# Redesigning a nanobody against a DUF2185 domain-containing protein

The target was a DUF2185 domain-containing protein: MGFFNKLKFNKNHKLLDEKFPFYDNPNTAVITCSHIIDKENPILYVSHDANDGMWQFLCGKEHEIEDSKIISLKEMYEIDKSIGILKNMACGYYAQRKNKDEEWIIKKHNN

The starting nanobody, numbered sequentially along its chain: DVQLVESGGGLVQPGGSLRLSCAASGFTLDNYSLSWFRQAPGKEREFIGAISHKRSYFYYAVSEKGRFTISRDNSKNTLYLQMNSLRPEDTAVYYCAALEFVLYGFVLKGTFYWGQGTLVTVSS

Folding the sequences together gives this model.
């Protein structure tokens, strides 16, 4: 009757091994900055481009062109799995947060 | 004019090798992030890998990342993709791309310049 210690067995391993949360192909190229790749700064800005569906994942600091990087969406997700909650963010939208512990605030690009 | 031209595609048997080249004209590759992509029939274009102007990252889209090697030759303004141990599922049009970034405040905007593609067919 009290089998509470059996309720939690190995489900986390299966989730980690199997599911990529974005609808985009895991090998999709994304734009990011060196500050995120080098783990200096957290992801604070995410954009989903209206024109070509490009994802960008940036820190909140000023950037120079030399900071730009291209990696796979899968690798970006493995750097910070909290971006997976944005899987439903439509093209033409962006998300920002003040720090890694805050909720994303989603807004439409206005070009 | 900024132009990228791929070459080196063709018909190859399974287990064979090919070296693809991407020659740039009208700009210096040193200043761009450079990438290889491929598109198999009926599939979306997929990212194979990239080399930044500072050589900070290589990515290999297939599980056999030891089979593909990206390199560049700055003296020839050329990007390469060495493909070994080729398989039928590697059949695709292979594209190189150069990514030009522009800053809008803290946001990086990328513009891709694409080559025309070179067909690789892996067949018995």
């Amino acid at each position: 009757m009290g089998f509470f210690n059996k309720l939690k067995f190995n489900k986390n391993h299966k989730l980690l091994d199997e599911k990529f949360p974005f609808y985009d192909n895991p090998n999709t190229a994304v734009i990011t900055c060196s500050h995120i790749i080098d783990k200096e700064n957290p992801i604070l800005y995410v954009s989903h481009d209206a024109n070509d569906g490009m994802w960008q994942f940036l820190c909140g600091k000023e950037h120079e062109i030399e900071d730009s990087k291209i990696i796979s969406l899968k690798e970006m997700y493995e750097i910070d799995k909290s971006i997976g909650i944005l899987k439903n963010m439509a093209c033409g939208y962006y998300a920002q947060r003040k720090n890694k512990d805050e909720e994303w605030i989603i807004k439409k690009h206005n070009n | 004019d900024v132009q990228l031209v791929e070459s080196g595609g063709g018909l190859v048997q399974p287990g064979g090798s090919l070296r693809l080249s991407c020659a740039a004209s009208g700009f210096t590759l040193d200043n761009y992030s450079l990438s290889w992509f491929r598109q198999a029939p009926g599939k979306e274009r997929e990212f194979i890998g990239a080399i930044s102007h500072k050589r900070s990252y290589f990515y290999y889209a297939v599980s056999e990342k030891g089979r593909f090697t990206i390199s560049r030759d700055n003296s020839k303004n050329t990007l390469y993709l060495q493909m070994n141990s080729l398989r039928p599922e590697d059949t695709a049009v292979y594209y190189c791309a150069a990514l030009e970034f522009v800053l809008y405040g803290f946001v990086l905007k990328g513009t891709f310049y694409w080559g025309q593609g070179t067909l690789v067919t892996v067949s018995s």

All structures and binding effects described here were computed rather than measured.

## Step 1: Tyr59 to Phe and Phe101 to Gly

Together, the Tyr59 to Phe and Phe101 to Gly substitutions reduced predicted affinity for the target. In the binder's CDR2 loop, Tyr59 had rested against target Ser72 and Glu75, while Phe101 in CDR3 had covered target Ile31, Ile65 and Ser68. The variant could not be placed reliably, and either the missing hydroxyl or the missing ring could have been responsible. The starting sequence remained the working design.

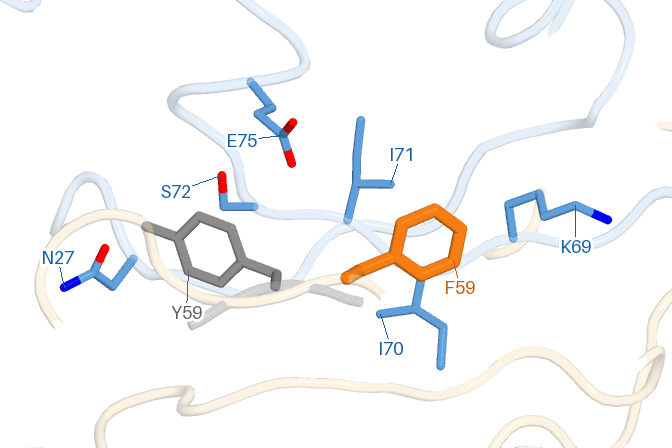
Tyr59 to Phe, overlaid on the earlier pose, with the old side chain in gray, the new one in orange and target residues including Ser72 and Glu75 in blue. Here and below, any dashes link polar atoms that lie close in one sampled model; only those that persist from model to model count as bonds in the text.

## Step 2: Ser35 to Thr

For the Ser35 to Thr variant, the predicted strength of binding shrank. Ser35, in CDR1, had only grazed target Ile70. Threonine adds a methyl group close to the backbone, where room may have been scarce, but no dependable model of the complex emerged to confirm this. Serine stayed.

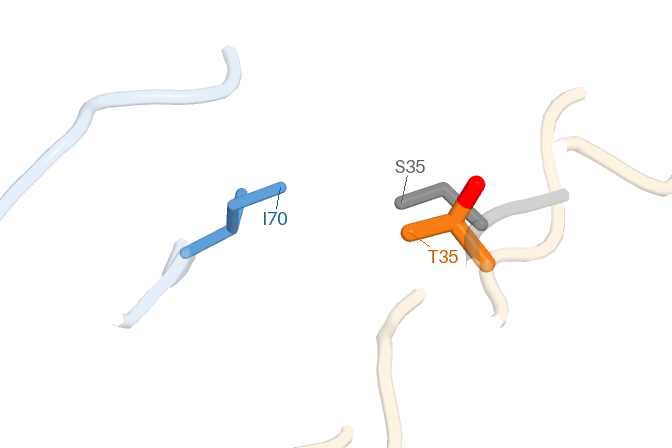
Ser35 to Thr beside target Ile70.

## Step 3: Ser35 to Arg and Val107 to Ile

Against the variant combining Ser35 to Arg and Val107 to Ile, the working design held the advantage in predicted binding. Ser35 had lain at the edge of target Ile70, and Val107 in CDR3 had nestled against target Tyr45 and Leu58. Both substitutions added bulk, and arginine also brought a charge. The variant's position was uncertain and the two effects were inseparable, so neither was kept.

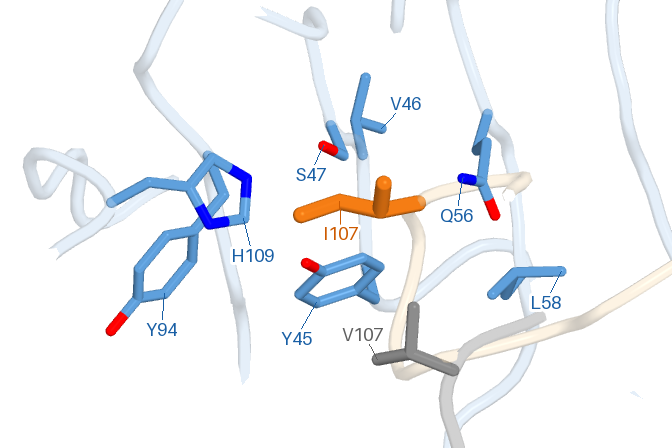
Val107 to Ile, overlaid on the earlier pose, near target Tyr45, Gln56 and Leu58.

## Step 4: Phe106 to His

When Phe106 was changed to His, the binder's predicted affinity was roughly preserved. This CDR3 phenylalanine had leaned on target Tyr45 and made a backbone hydrogen bond to target His63. Histidine, a smaller and more polar ring, merely brushed target Gly60. The contacts did not explain why that loss cost so little, and Phe106 stayed.

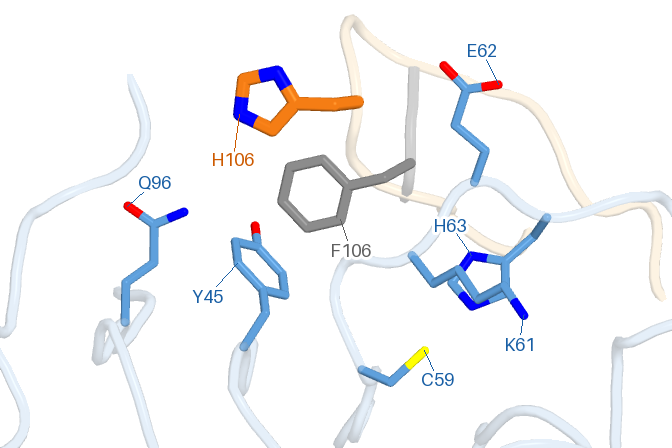
Phe106 to His near target Tyr45, Glu62 and His63.

## Step 5: Ser33 to Gly

The Ser33 to Gly substitution lowered computed affinity and was dropped. Ser33, in CDR1, had made only faint contact with target Ser68 and Ile70, and the variant had no well-defined binding position. Glycine frees the backbone, so a looser loop was one possible cause.

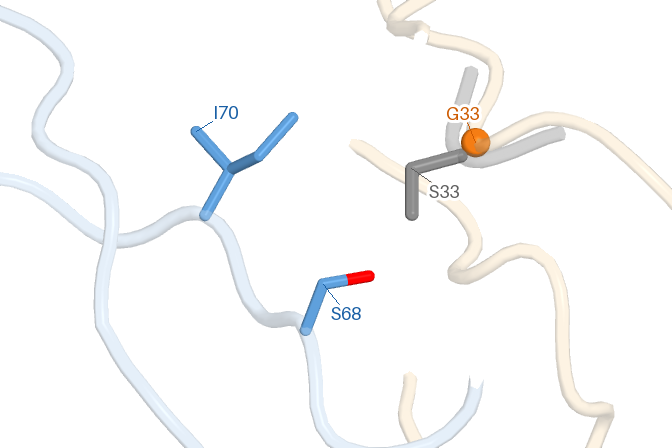
Ser33 to Gly, overlaid on the earlier pose, with target Ser68 and Ile70.

## Step 6: Leu103 to Ile

For the Leu103 to Ile variant, modelled binding weakened. Leu103, in CDR3, had lain along target His63 and Glu64, whereas the new complex was too uncertain to interpret. Isoleucine is the same size but branches nearer the backbone, which suggested that shape mattered here as well as hydrophobicity. Leucine was retained.

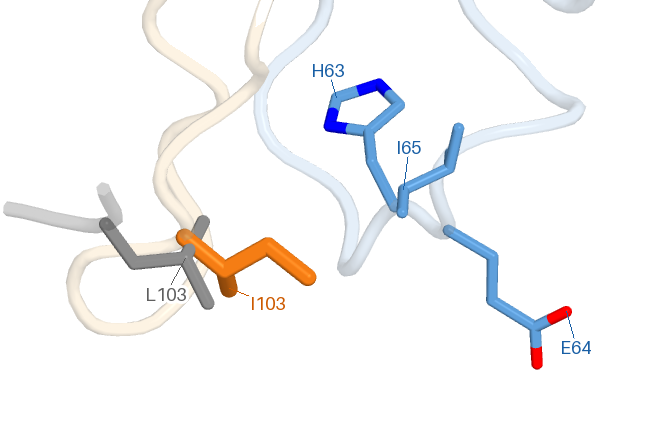
Leu103 to Ile alongside target His63, Glu64 and Ile65.

## Step 7: Tyr57 to Phe

Between the Tyr57 to Phe variant and the working design, predicted binding favored the working design. Tyr57, in CDR2, had only skimmed target Ile70 and Ile71. Removing its hydroxyl left the binder without a reliable placement, a result those light contacts did not explain. The substitution was discarded.

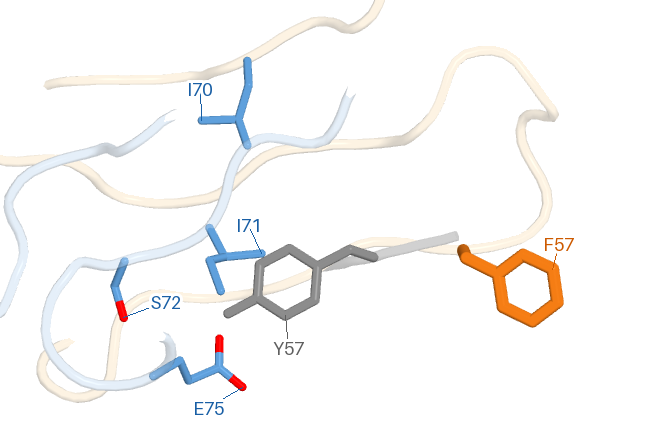
Tyr57 to Phe, overlaid on the earlier pose, near target Ile70, Ile71, Ser72 and Glu75.

## Step 8: Ser35 to Ile

With Ser35 changed to Ile, predicted affinity slipped. A hydrophobic side chain might have built on serine's slight contact with target Ile70, but the variant gave no trustworthy complex. Every larger residue tried here had appeared in a poorer design, consistent with a cramped site. Ser35 stayed.

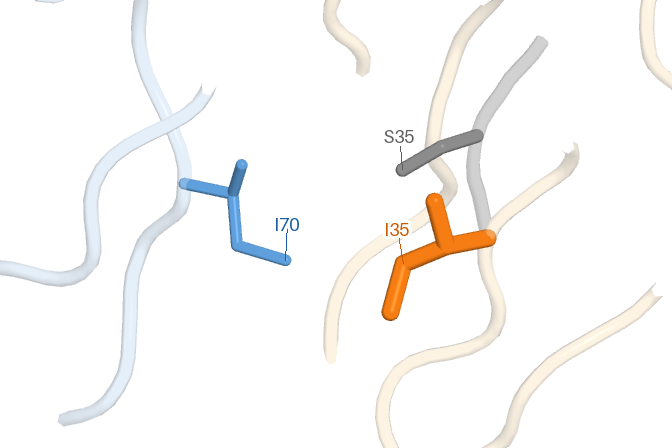
Ser35 to Ile next to target Ile70.

## Step 9: Leu99 to Trp and Val102 to Phe

The paired Leu99 to Trp and Val102 to Phe substitutions reduced expected affinity. Leu99 had sat against target Ile70, while Val102 had no consistent partner on the target. Two new aromatic side chains could have crowded the interface or reshaped CDR3, but the variant's placement was unresolved and neither could be singled out. Both were dropped.

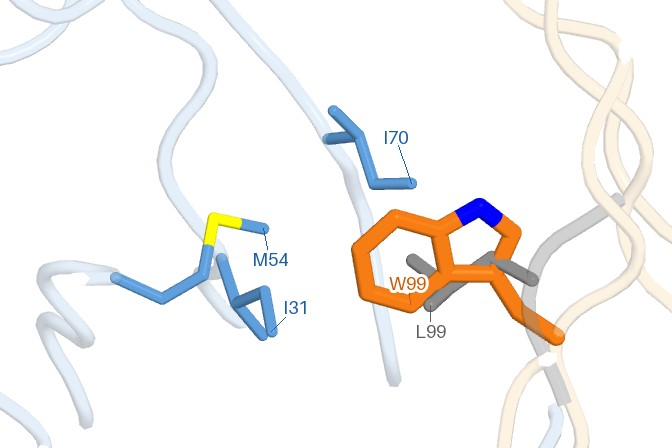
Leu99 to Trp among target Ile31, Met54 and Ile70.

## Step 10: Leu108 to Phe

For the Leu108 to Phe variant, the predicted strength of binding grew substantially. Leu108, in CDR3, had contacted target Leu58, His63 and Ser68 and made a backbone hydrogen bond to target Gln56. Phenylalanine kept all of these and also reached target Ile31 and Asp67.

The broad, flat ring probably filled a partly hydrophobic hollow more completely than leucine had. The gain came even though a salt bridge between binder Lys109 and target Asp49 disappeared. This variant became the working design.

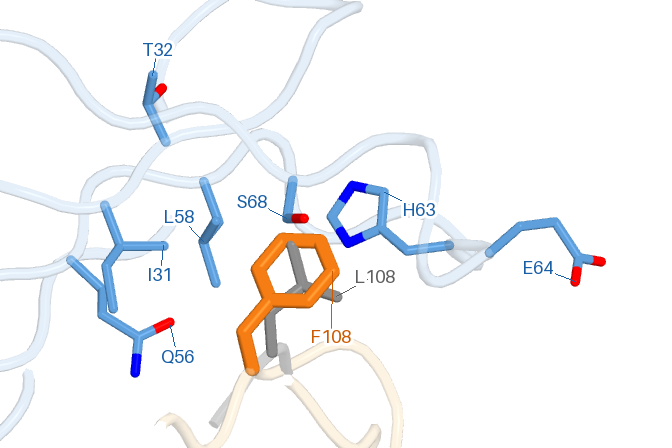
Leu108 to Phe surrounded by target Ile31, Gln56, Leu58, His63 and Ser68.

## Step 11: Phe101 to Leu

Set against the working design, Phe101 to Leu had the advantage in predicted binding and was carried forward. The CDR3 phenylalanine had pressed against target Ile31, Ile65, Ser68 and Ile70, while leucine made only light contact with the first three.

Reduced contact alone did not explain a gain. Binder Phe108 now also touched target Ile31, so a smaller neighbor that was still hydrophobic may have eased crowding in that shared patch.

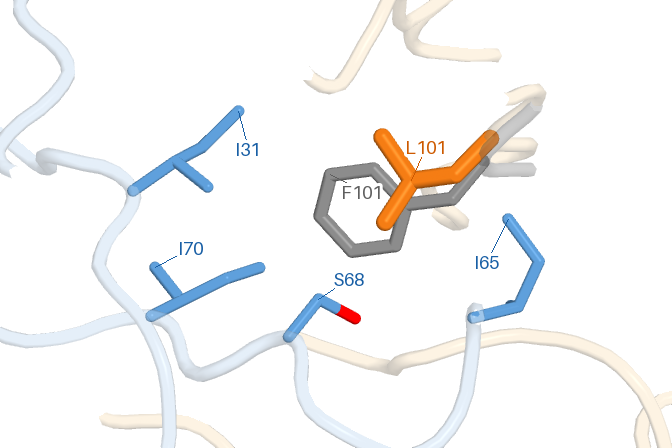
Phe101 to Leu facing target Ile31, Ile65, Ser68 and Ile70.

## Step 12: Tyr59 to Leu and Phe106 to His

When Tyr59 to Leu and Phe106 to His were made together, predicted affinity fell sharply. In the working design, Tyr59 had spanned target Ile37, Lys69 and Ile71, but leucine just grazed target Glu75. His106 kept the backbone hydrogen bond to target His63 while losing phenylalanine's packing with target Tyr45 and Gly60. Binder Phe108 also lost its contact with target Asp67.

Histidine had been tolerated in step 4, which cast suspicion on the loss of the Tyr59 ring, although that comparison involved an earlier design. Neither substitution was kept.

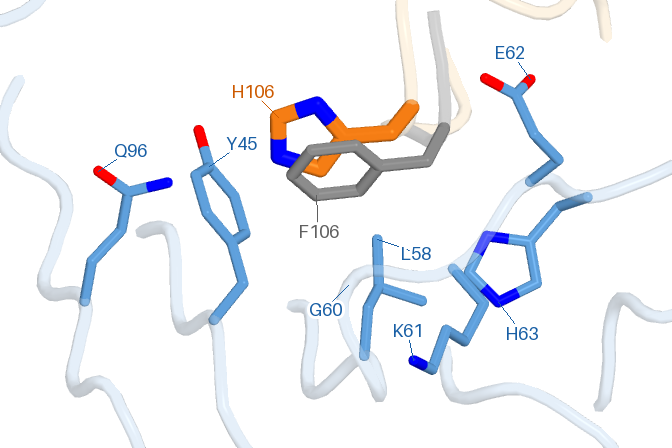
Phe106 to His with target Tyr45, Leu58, Gly60 and His63.

## Step 13: Asn31 to Asp and Tyr57 to Trp

The Asn31 to Asp and Tyr57 to Trp substitutions jointly enhanced predicted affinity, and both entered the working design. Binder position 31, in CDR1, had no stable target contact before or after. Tyr57 had also lacked one by this stage, whereas the larger tryptophan reached target Lys69 and Ile71, whose hydrocarbon portions can suit an indole ring.

Elsewhere, binder Tyr59 gained a hydrogen bond to the backbone of target Ser72, and binder Phe106 gained contact with target Leu58 and His63. Because the substitutions came together, neither could take the credit alone.

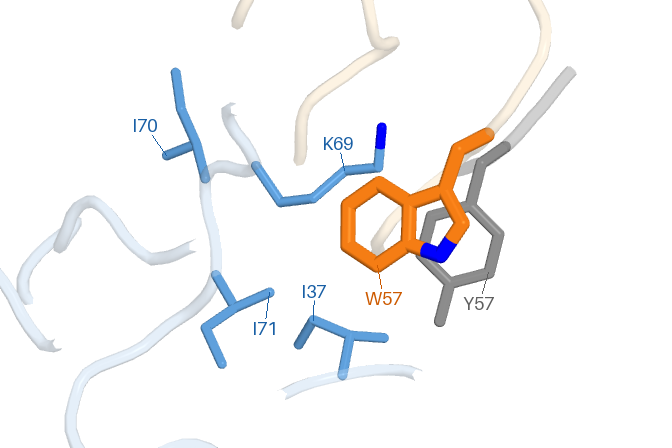
Tyr57 to Trp near target Ile37, Lys69, Ile70 and Ile71.

## Step 14: Phe108 to Tyr

For the Phe108 to Tyr variant, computed binding strength persisted at about the same level. The ring kept its neighbors except target Asp67, and the backbone hydrogen bond to target Gln56 survived. Tyrosine added hydrogen bonds to target His63 and to the backbone of target Glu64 and Ser68, while binder Phe106 lost contact with target Leu58.

Burying a hydroxyl means stripping water from it, and the new bonds may only have repaid that cost. Phe108 stayed.

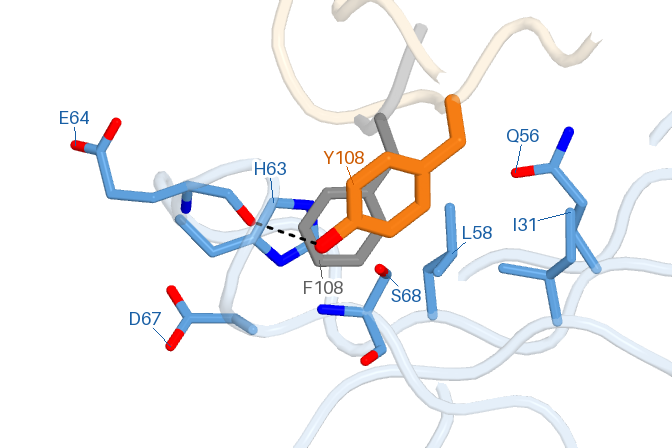
Phe108 to Tyr among target Gln56, His63, Glu64, Asp67 and Ser68.

## Step 15: Phe106 to Leu

Compared with Phe106 to Leu, the working design came out ahead in predicted binding and was retained. Phe106 had fitted against target Tyr45, Leu58, Gly60 and His63, with a backbone hydrogen bond to the last. Leucine lost that bond and the Tyr45 contact, making only glancing contact with target Leu58 and the loop from Gly60 to His63. Given the earlier tolerance of histidine alone, a flat ring seemed to suit this surface better than a branched chain.

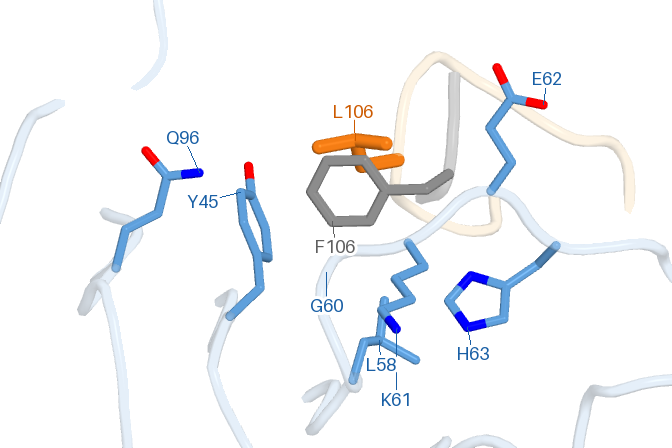
Phe106 to Leu beside target Tyr45, Leu58 and Gly60 through His63.

## Step 16: Phe112 to Trp

With Phe112 changed to Trp, the binder's predicted affinity climbed. Both side chains at this CDR3 position lay against target Met54 and Ile70, and binder Phe106 lost its contact with target Leu58, so no new partner explained the gain. The wider indole may have covered the same hydrophobic pair more fully. Trp112 joined the working design.

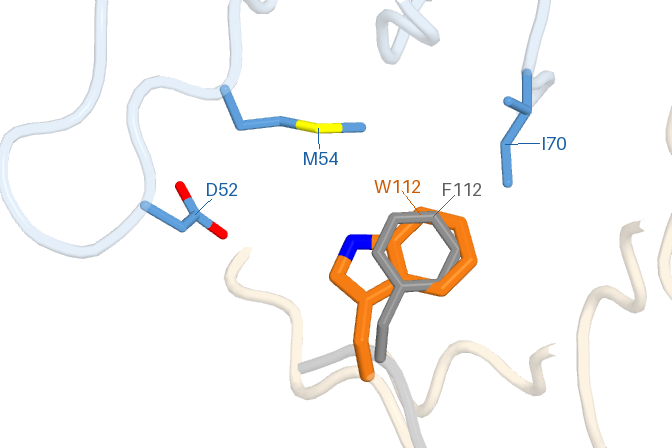
Phe112 to Trp with target Asp52, Met54 and Ile70.

## Step 17: His53 to Pro

The His53 to Pro substitution was about neutral for predicted affinity. His53, in CDR2, had rested on target Ile65, whereas proline only brushed target Ile65 and Ser68. Binder Leu101 also lost its packing with Ile65, but binder Ala50 gained contact with target Ile70. These shifts may have offset one another, and histidine stayed.

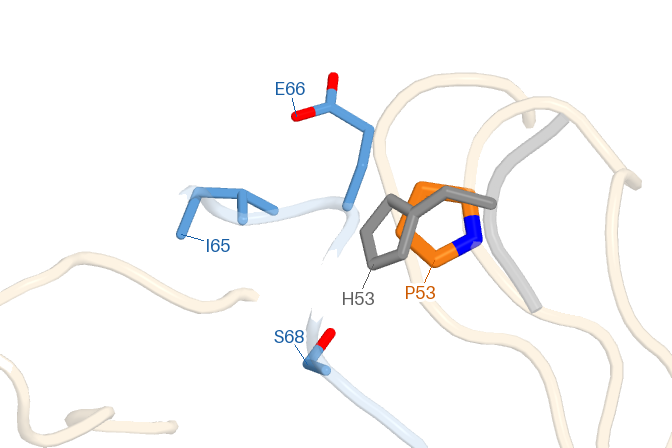
His53 to Pro near target Ile65, Glu66 and Ser68.

## Step 18: His53 to Pro and Leu103 to Arg

For the variant carrying His53 to Pro and Leu103 to Arg, predicted binding strength shrank. Proline again touched target Ile65 and Ser68 lightly, and binder Ala50 again met target Ile70. Leu103 had covered target His63, Glu64 and Ile65. Arginine kept the His63 contact and formed a salt bridge with Glu64 but lost Ile65, and the backbone hydrogen bond from binder Phe106 to target His63 disappeared.

Since proline alone had been neutral, arginine was the likely cause. Its charge pair apparently did not compensate for leucine's fit, and both substitutions were dropped.

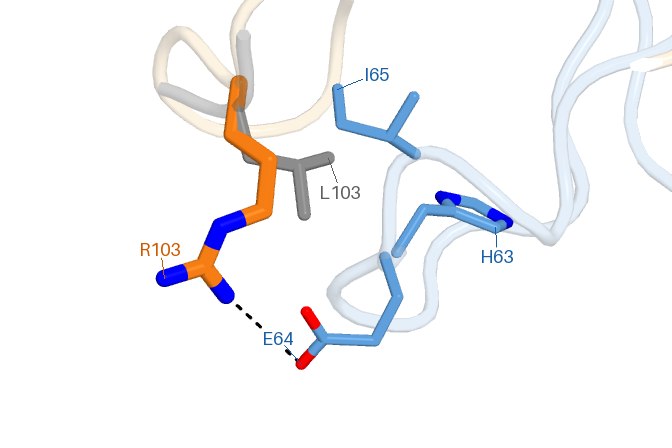
Leu103 to Arg alongside target His63, Glu64 and Ile65.

## Step 19: Trp57 to Tyr

Trp57 to Tyr roughly tied with the working design in predicted binding. Tryptophan had contacted target Lys69 and Ile71, and the restored tyrosine settled against target Ile37 and Lys69. Either ring therefore seemed adequate in this background, a reason for caution in crediting the step 13 gain to tryptophan alone. Trp57 stayed.

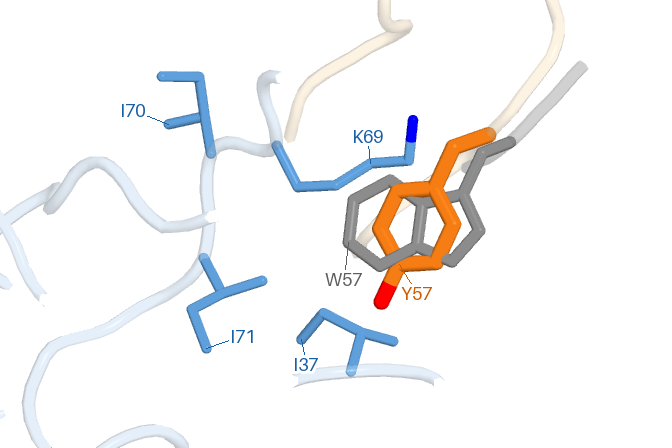
Trp57 to Tyr near target Ile37, Lys69 and Ile71.

## The final design

The best design overall was the one reached in step 16. It carried Asn31 to Asp, Tyr57 to Trp, Phe101 to Leu, Leu108 to Phe and Phe112 to Trp. Its predicted binding was far better than that of the starting nanobody, and its interface was modelled with confidence.

Final sequence: DVQLVESGGGLVQPGGSLRLSCAASGFTLDDYSLSWFRQAPGKEREFIGAISHKRSWFYYAVSEKGRFTISRDNSKNTLYLQMNSLRPEDTAVYYCAALELVLYGFVFKGTWYWGQGTLVTVSS

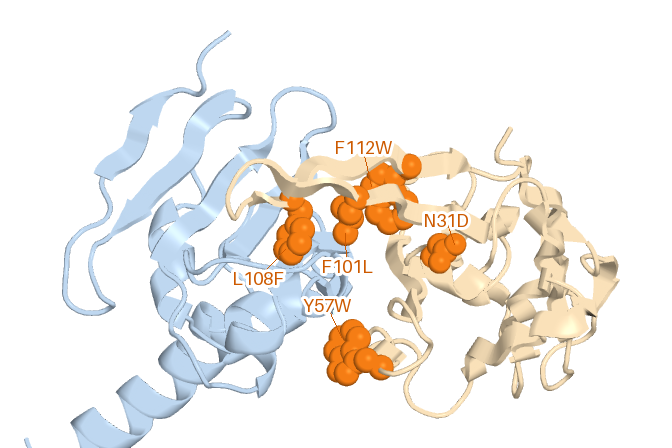
The final complex, with the target in pale blue, the binder in pale orange and the side chains that differ from the start as orange spheres.

## What this target wants from a binder

Above all, the predictions favored well-fitted hydrophobic side chains in CDR3. An aromatic ring at binder position 108, set among target Ile31, Leu58, His63, Ile65 and Ser68, gave the largest gain, and Phe and Tyr served about equally. Trp was preferred to Phe at 112, over target Met54 and Ile70. Leucine suited positions 101 and 103 near target Ile65, and a ring suited 106, where Phe shared target Tyr45 with binder Val107. Binder Leu99 covered target Ile31 and Ile70, while backbone hydrogen bonds from positions 106 and 108 tied the loop to target His63 and Gln56.

In CDR2, the favored designs kept Tyr59, which ended up hydrogen bonded to target Ser72, and accepted Trp or Tyr at 57 beside target Lys69. The framework also contributed, although it was never varied: binder Phe37 and Phe47 met target Ala29, Phe47 extended over target Ile70 to Ser72, and binder Glu46 and Phe47 hydrogen bonded to target Asn27.

In the starting design, the predictions disfavored enlarging binder Ser35, as well as Gly at 33, Phe at 57 and Ile at 103. Later they disfavored Leu at 106 and, by inference, Arg at 103. Both paired changes that replaced Tyr59 also fared worse. Extra hydrogen bonds at 108 and a new salt bridge at 103 brought no predicted gain, so matching side-chain size and shape to the target's surface appeared to be the more productive route.